# Fitting a minibinder to a YCII-related domain

Let's begin with a glycine. It sits in a strand of our target, a YCII-related domain-containing protein from Actinomycetes, and with no side chain, it offers a partner only its backbone. Nearby runs a helix carrying alanines and glutamates.

Here is the target: MTTQQFLVIHMTDSTAPAQLPQDEDRRMLESWAQEGAEAGTLGSGASVAGRDRAKSVVVRDGRTIVTDGPFPEFKEWFAGYDLVEAESIDDAAAYMAKHPTAVHGRVLILPTVPLPWEQD

And here is our starting binder, 92 residues long: SSELVQYLIDLQNNNLDKAKKFARKNGVGGLFASLGGKSPLSKIILAKNAISIVSKKLSKDEMEELLESIKDIKNIDESIYDFAKRIYDKKF

Predicted complex (target, then binder):
């Protein structure tokens, strides 16, 4: 019970430095994944499709409105997610600093929390 | 568990379409998509990650069965067994 779960969101960032060479990117990813797997830090995750395949769904005045991407008004966009087990958000951040996305994009980290009506 | 052992066998034998199905069902789908499972190193990383995730849900007896099953996989990389044994020793 000394670890906590964090949602990690991988983001694109058009203002970030250029992408790493493919071989260097892959080696960095492999090292990161190996460390996380061995420590039990890295849980479930997925890559996601590009923003042109996204839909937005809202309901206003009882009316459902569905719109298709790419939603250019958003300067950053989602590339994937991971669930990370760590003792603190600072530990999660230190681990994610080793991921290629932190170099050429942005990684957002949020603790998962129970819904307001759930209790221990 | 038998699904995890089959995944390890499928990775080793390059049955990657079958391995991909397990990965998607069991939370390794993103990492599998990124690494591909073709290289020896990627097979080891994917195997260790799957063991780490699945073992969190296993009892002592189930983990002991897993260790024996891994040991019986012909030509499996020794580091995979060593990793699973380390998880067992830390947990129990």
């Amino acid at each position: 019970m000394t670890t906590q779960q964090f949602l990690v969101i991988h983001m694109t960032d058009s203002t970030a430095p250029a992408q790493l060479p493919q071989d260097e990117d892959r080696r960095m990813l492999e090292s990161w994944a190996q460390e996380g797997a061995e420590a039990g830090t890295l849980g479930s995750g997925a890559s996601v499709a590009g923003r042109d395949r996204a839909k937005s769904v809202v309901v206003r005045d009882g009316r459902t409105i569905v719109t298709d991407g790419p939603f250019p008004e958003f300067k950053e966009w989602f590339a994937g997610y991971d669930l990370v087990e760590a003792e603190s958000i600072d530990d999660a951040a230190a681990y994610m600093a080793k991921h290629p996305t932190a170099v050429h994009g942005r990684v957002l980290i949020l603790p998962t929390v129970p819904l307001p009506w759930e209790q221990d | 568990s038998s699904e995890l052992v089959q995944y390890l066998i499928d990775l080793q034998n390059n049955n990657l379409d079958k391995a991909k199905k397990f990965a998607r069902k069991n939370g390794v789908g993103g990492l599998f998509a990124s690494l591909g499972g073709k290289s020896p190193l990627s097979k080891i990383i994917l195997a260790k990650n799957a063991i780490s995730i699945v073992s969190k849900k296993l009892s002592k007896d189930e983990m002991e069965e897993l260790l024996e099953s891994i040991k019986d996989i012909k030509n499996i990389d020794e580091s995979i067994y060593d990793f699973a044994k380390r998880i067992y020793d830390k947990k129990f």

Nobody has measured binding here, so every structure and outcome is a computed prediction. Each design mutates the best binder so far, which we call the template, and only an improvement replaces it.

## G30->I, L31->F, L35->K and F83->Y

Three of these mutations fall in binder helix 3. There G30 makes a backbone hydrogen bond with that target glycine, G45, while L31 rests on target A33. L35 lies against target L29 and E30, its backbone bonding to target R26. In helix 6, F83 covers target A37 and E38.

Against the template, predicted binding is worse. The binder has no reliable placement, and we cannot single out one mutation.

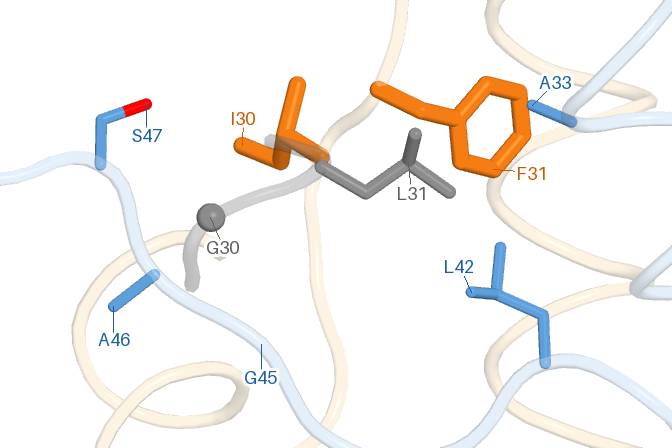
G30->I and L31->F are overlaid on the template's pose near target A33 and G45, with old side chains gray, new ones orange and target residues blue. Here and below, any dashes link polar atoms that lie close in one sampled model; the text follows the consensus of the predictions, so the two can differ.

## F83->I

Now only the ring over target A37 and E38 changes. In this model, F83->I appears to leave binding no better or worse. Isoleucine covers the same pair, so the aromatic ring seems dispensable.

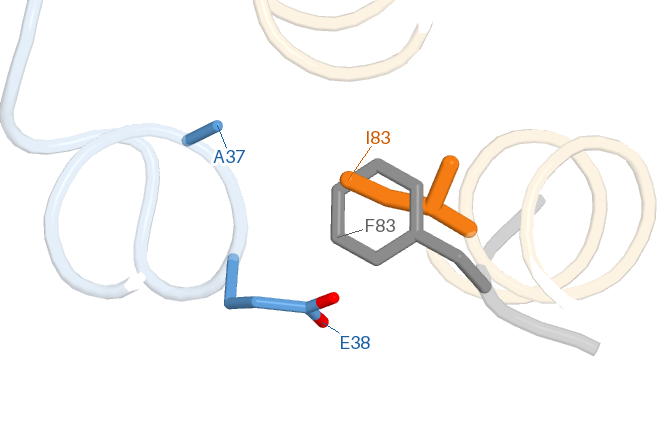
F83->I is shown beside target A37 and E38.

## V28->Q and L31->A

In helix 3, V28 has no steady partner, while L31 touches target A33. With both mutations introduced, predicted affinity falls. The binder's position becomes uncertain; losing leucine's bulk may matter, though V28->Q could contribute.

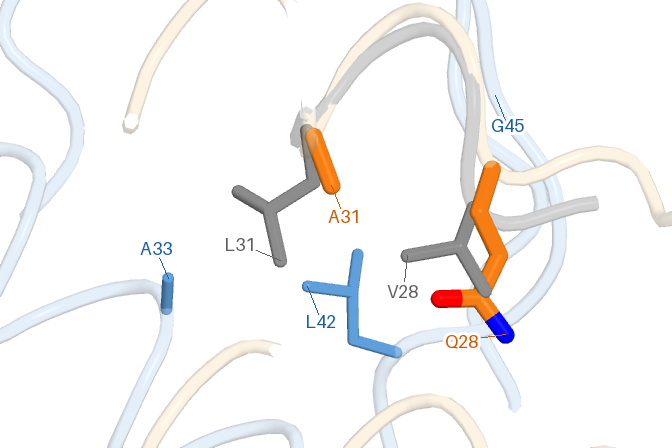
L31->A and V28->Q appear with target A33, L42 and G45.

## L35->Y and N49->S

Binder L35 meets target R26, L29 and E30. In helix 4, N49 touches target A37 and bonds to the backbone of target L42. The prediction for this pair is worse than for the template. No dependable complex emerges to tell us why.

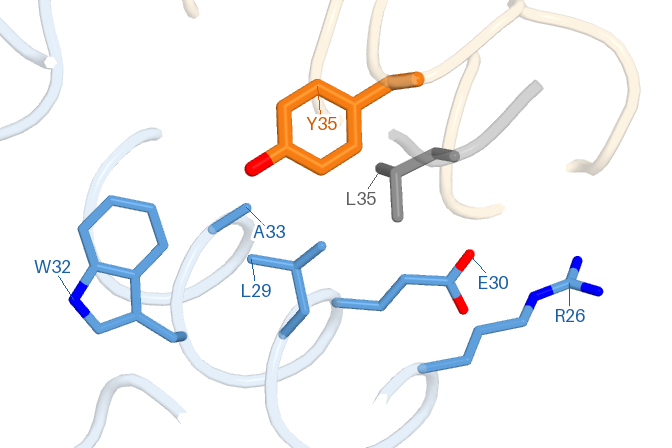
L35->Y is shown among target R26, L29 and E30.

## K48->S and F83->Y

Both old residues contact target E38, K48 through a salt bridge from helix 4 and F83 through packing. The mutations appear to leave the modelled binder worse at binding. Its placement is unreliable, and we cannot separate the lost charge from the added hydroxyl.

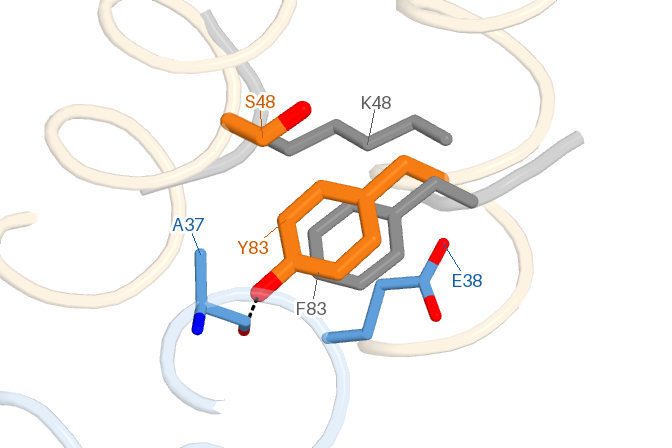
F83->Y and K48->S appear beside target A37 and E38.

## L35->V

Here the leucine against target L29 and E30 gets shorter. With valine introduced, predicted affinity holds steady. Yet valine merely grazes target S47, so the contacts don't explain this tolerance.

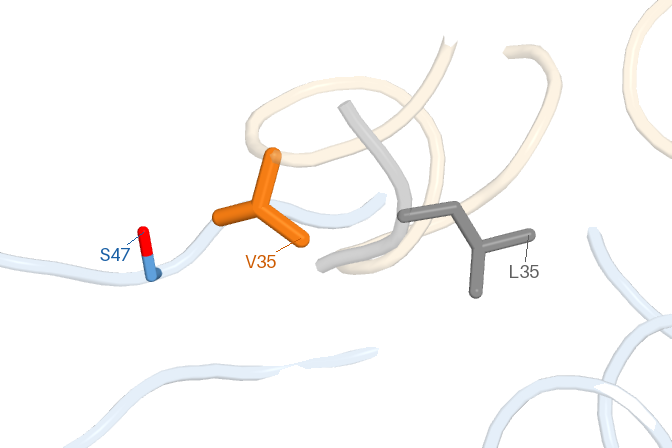
L35->V is shown near target S47, with the old binder overlaid on the new pose.

## L35->F

The same leucine, beside target L29 and E30, now becomes aromatic. Compared with the template, computed binding is worse. The binder finds no convincing position, perhaps because a rigid ring fits poorly where leucine and valine are accepted.

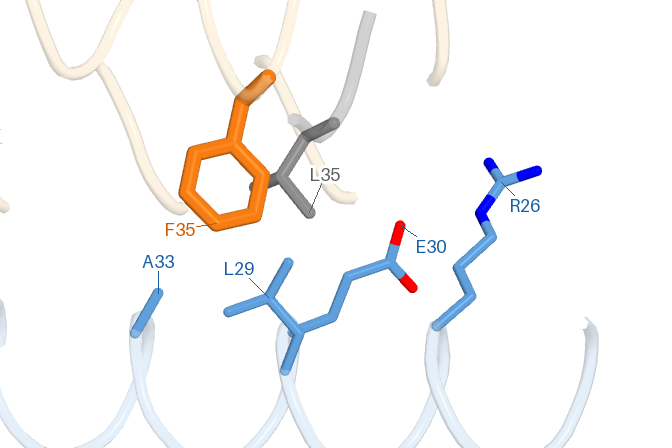
L35->F appears with target R26, L29, E30 and A33.

## I45->L

From helix 4, I45 lies across target E30, A33 and Q34. In the model, its isomer seems to bind about equally well. Leucine loses A33 but keeps the other two contacts, which apparently suffices.

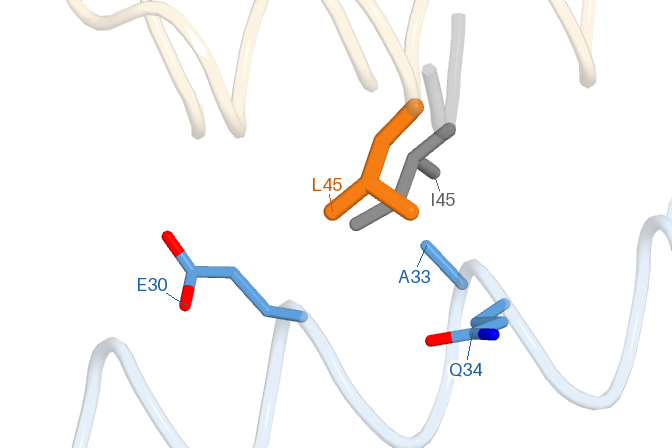
I45->L is shown with target E30, A33 and Q34.

## S42->W

Also in helix 4, S42 just brushes target R26. With tryptophan in place, expected affinity stays about level. Binder L35 loses its bond to R26, and the large ring finds no lasting partner, which may be why it adds nothing.

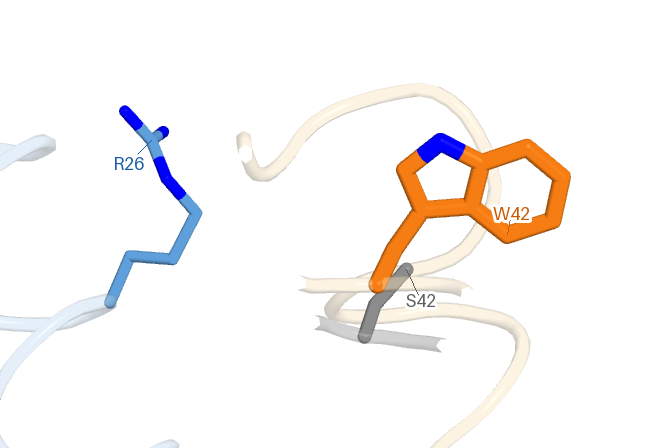
S42->W appears near target R26.

## L41->K and K48->A

Along helix 4, L41 leans on target E30, and K48 pairs with target E38. Against the template, predicted binding is better, and we carry both mutations forward.

K41 keeps the packing and adds a salt bridge to E30, while A48 only skims target A37. Binder K56 also settles against target G40. Lysine's long stem and positive tip plausibly suit E30, though neither mutation is tested alone.

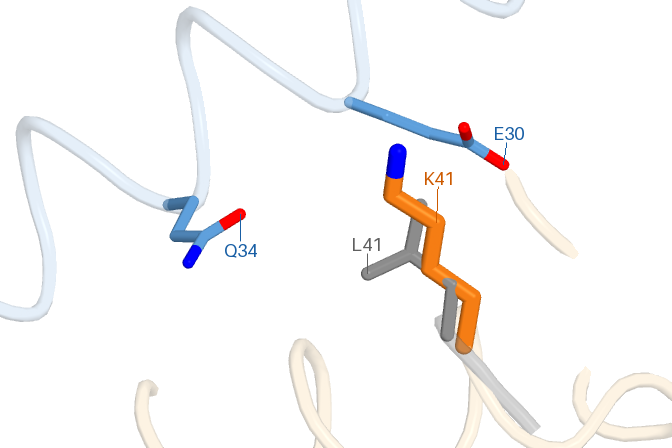
L41->K is shown beside target E30 and Q34.

## N49->H

In this template, N49 of helix 4 hardly reaches target A37 and L42. Histidine appears to make the modelled binder better at binding, and it joins the template. It rests against L42 and hydrogen-bonds to the backbone of target G43, although binder L35 loses contact with target E30. The likely advantage is a ring that can pack and bond at once.

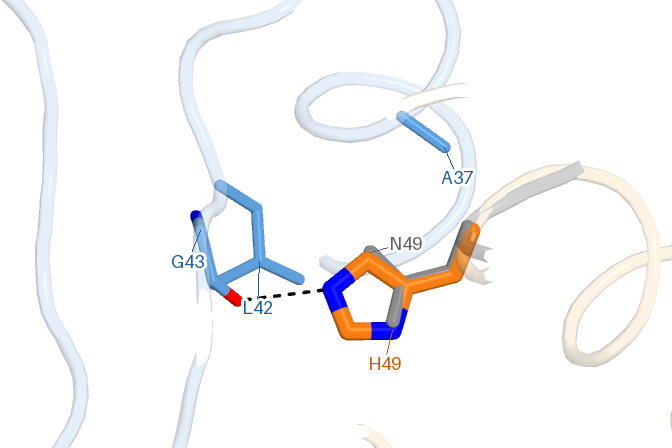
N49->H appears with target A37, L42 and G43.

## G37->A, P40->E, I53->R and R86->K

Binder G37, in a loop, and P40, in helix 4, have no steady contacts. Further along that helix, I53 covers target G43, while R86 in helix 6 forms a salt bridge with target E38.

With all four introduced, predicted affinity drops. R53 keeps G43 and bonds to target S44, but the other three hold nothing. The lost salt bridge may outweigh the gains.

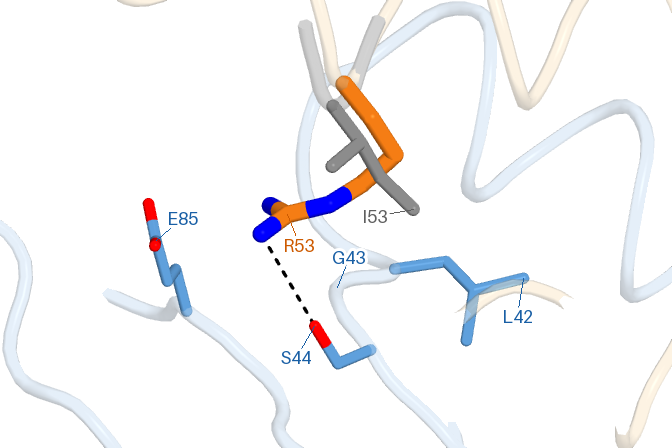
I53->R is shown near target G43 and S44.

## K38->E, A48->K, S52->M and L58->M

Binder K38 and L58 sit in loops without steady partners. In helix 4, A48 skims target A37, while S52 touches that alanine and bonds to its backbone.

Relative to the template, computed binding improves, and all four are kept. The restored K48 forms a salt bridge with target E38, M52 lies on target G40, and the loop positions stay unengaged. Helix 3 gains packing against target L29, E30 and L42, although binder K41 loses its salt bridge and K56 releases target G40. Broader packing may explain the gain, but the credit belongs to the set.

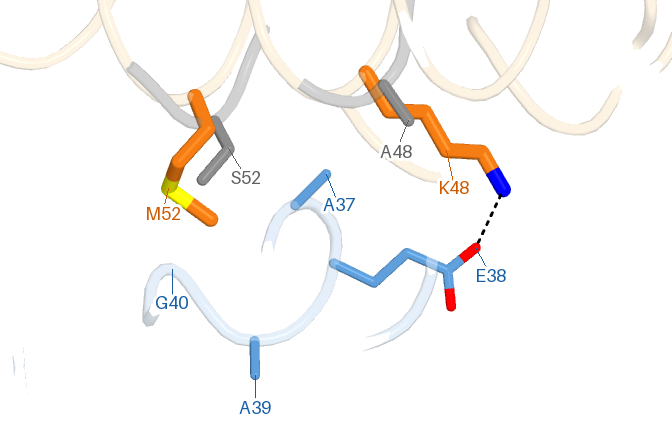
S52->M and A48->K appear beside target A37, E38 and G40.

## L35->E

We return to the leucine touching target R26, L29 and E30. In this model, glutamate appears to leave binding far worse. It barely reaches R26, and binder S34 comes away from L29. Probably a negative charge is unwelcome between the target's oily L29 and acidic E30.

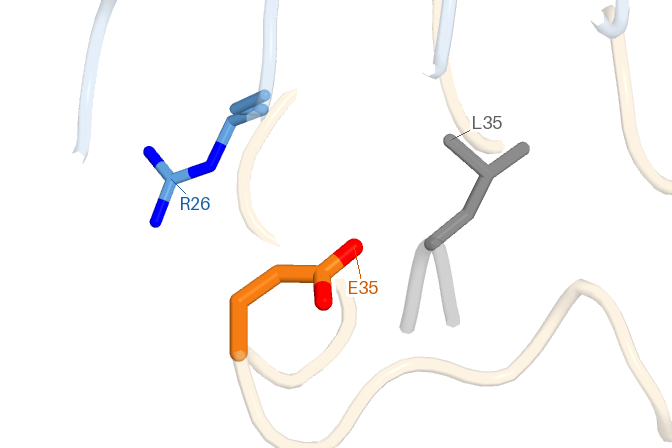
L35->E is shown near target R26, with the old binder overlaid on the new pose.

## A33->L, L35->N, I53->V and F83->N

The binder's own A33, in helix 3, grazes target S47. L35 sits on target L29 and E30, I53 on target G43, and F83 on target E38.

With these introduced, predicted affinity declines. L33 and V53 keep the old contacts, but both asparagines touch only faintly, and binder G30 loses its bond to target G45. Trading hydrophobic surface for small polar groups is a plausible cause.

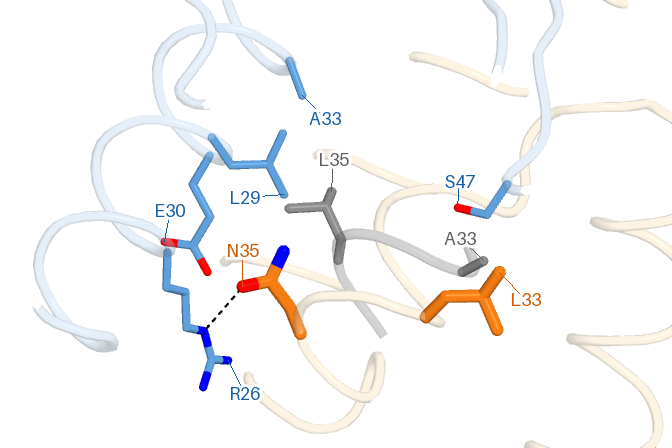
L35->N and A33->L appear with target R26, L29, E30 and S47.

## G30->Q and L35->Y

Binder G30 bonds to target G45, while L35 lies against the target helix. Set against the template, predicted binding is far worse. No trustworthy arrangement emerges; either larger residue could crowd the approach of helix 3.

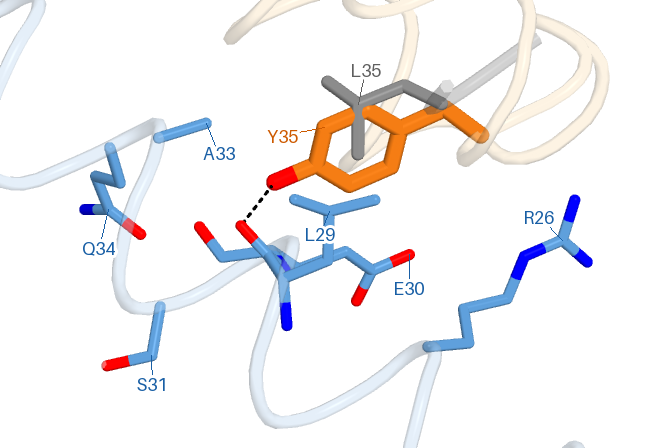
L35->Y is shown among target R26, L29, E30 and A33.

## L31->I

Binder L31 now touches target A33 and L42. In the model, isoleucine seems neither to help nor to hurt binding. It keeps both contacts, suggesting that similar hydrophobic bulk is enough, and the template retains leucine.

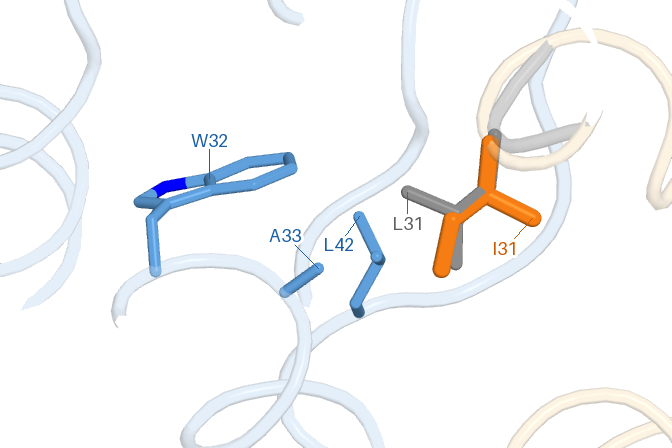
L31->I appears beside target W32, A33 and L42.

## H49->N and I53->H

Binder H49 now rests on target A37 and L42 and bonds to the backbones of L42 and G43, while I53 covers G43. With both replaced, expected affinity falls sharply.

N49 keeps only A37, H53 bonds to the L42 backbone, and binder G27 loses its backbone bond to target G45. Given the earlier gain from N49->H alone, reversing it probably explains part of the drop.

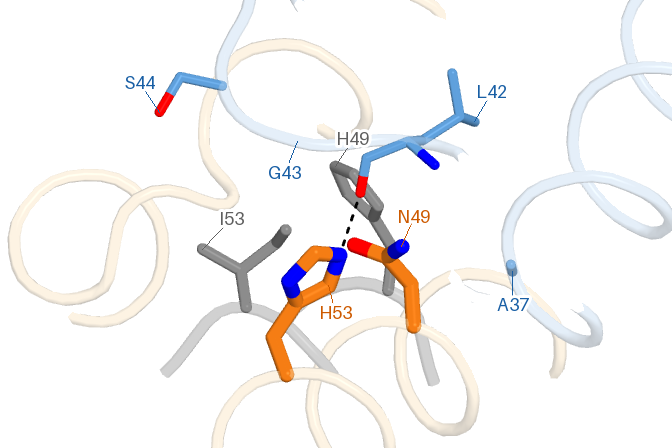
H49->N and I53->H are shown with target A37, L42 and G43.

## V28->R and F83->T

Binder V28 brushes target G45, and F83 leans on target E38. Compared with the template, the prediction is much worse. R28 still only brushes G45, and T83 has no steady contact, though new salt bridges form elsewhere. Threonine may be too small and polar, but the arginine could also be responsible.

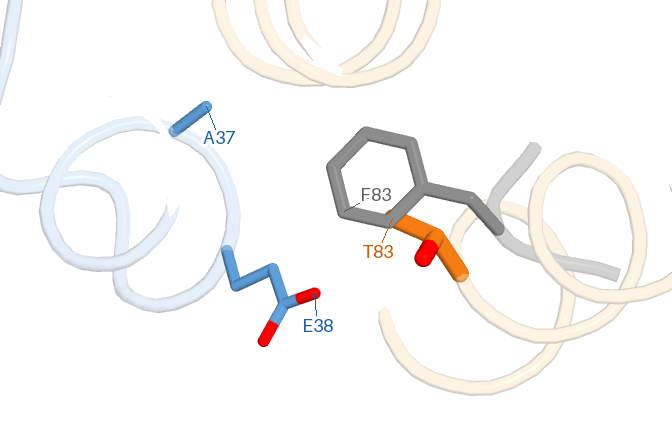
F83->T appears near target A37 and E38.

## What this target wants

The best design carries K38->E, L41->K, N49->H, S52->M and L58->M, with K48 restored. It is predicted to bind far better than the start, and its interface is modelled with confidence.

Here is its sequence: SSELVQYLIDLQNNNLDKAKKFARKNGVGGLFASLGGESPKSKIILAKHAIMIVSKKMSKDEMEELLESIKDIKNIDESIYDFAKRIYDKKF

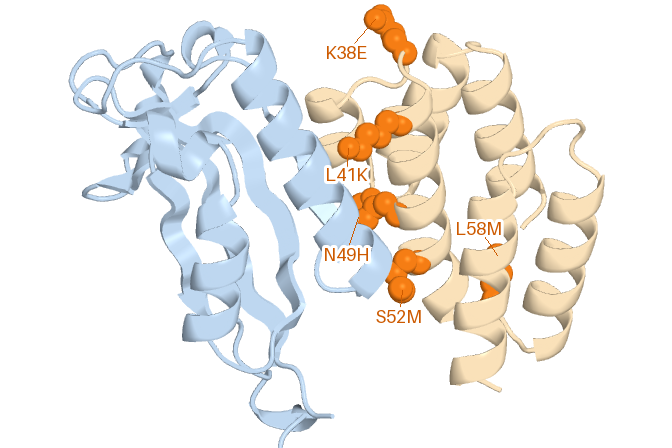
The whole complex shows the target in pale blue and the binder in pale orange, with orange spheres for side chains that differ from the start.

The predictions favor a binder that holds both the target's strand and its helix. Binder G27 and G30 bond to the backbone of target G45, although no single mutation tests whether they must be glycines. Helix 3 does best with modest aliphatic side chains: leucine or isoleucine at 31, and leucine at 35, where valine is tolerated in the starting binder.

On helix 4, the clearest preference is histidine at 49, reaching target L42 and G43. Isoleucine or leucine serves at 45, while M52 and I53 cover target G40 and G43. Lysines at 41 and 48 face the target's E30 and E38, though their evidence comes only from combined mutations. In helix 6, phenylalanine or isoleucine at 83 supplies packing against target E38.

What should we avoid? The predictions argue against an aromatic ring or a negative charge at binder position 35 and, more tentatively, against bulk at 30 and small polar residues at 83.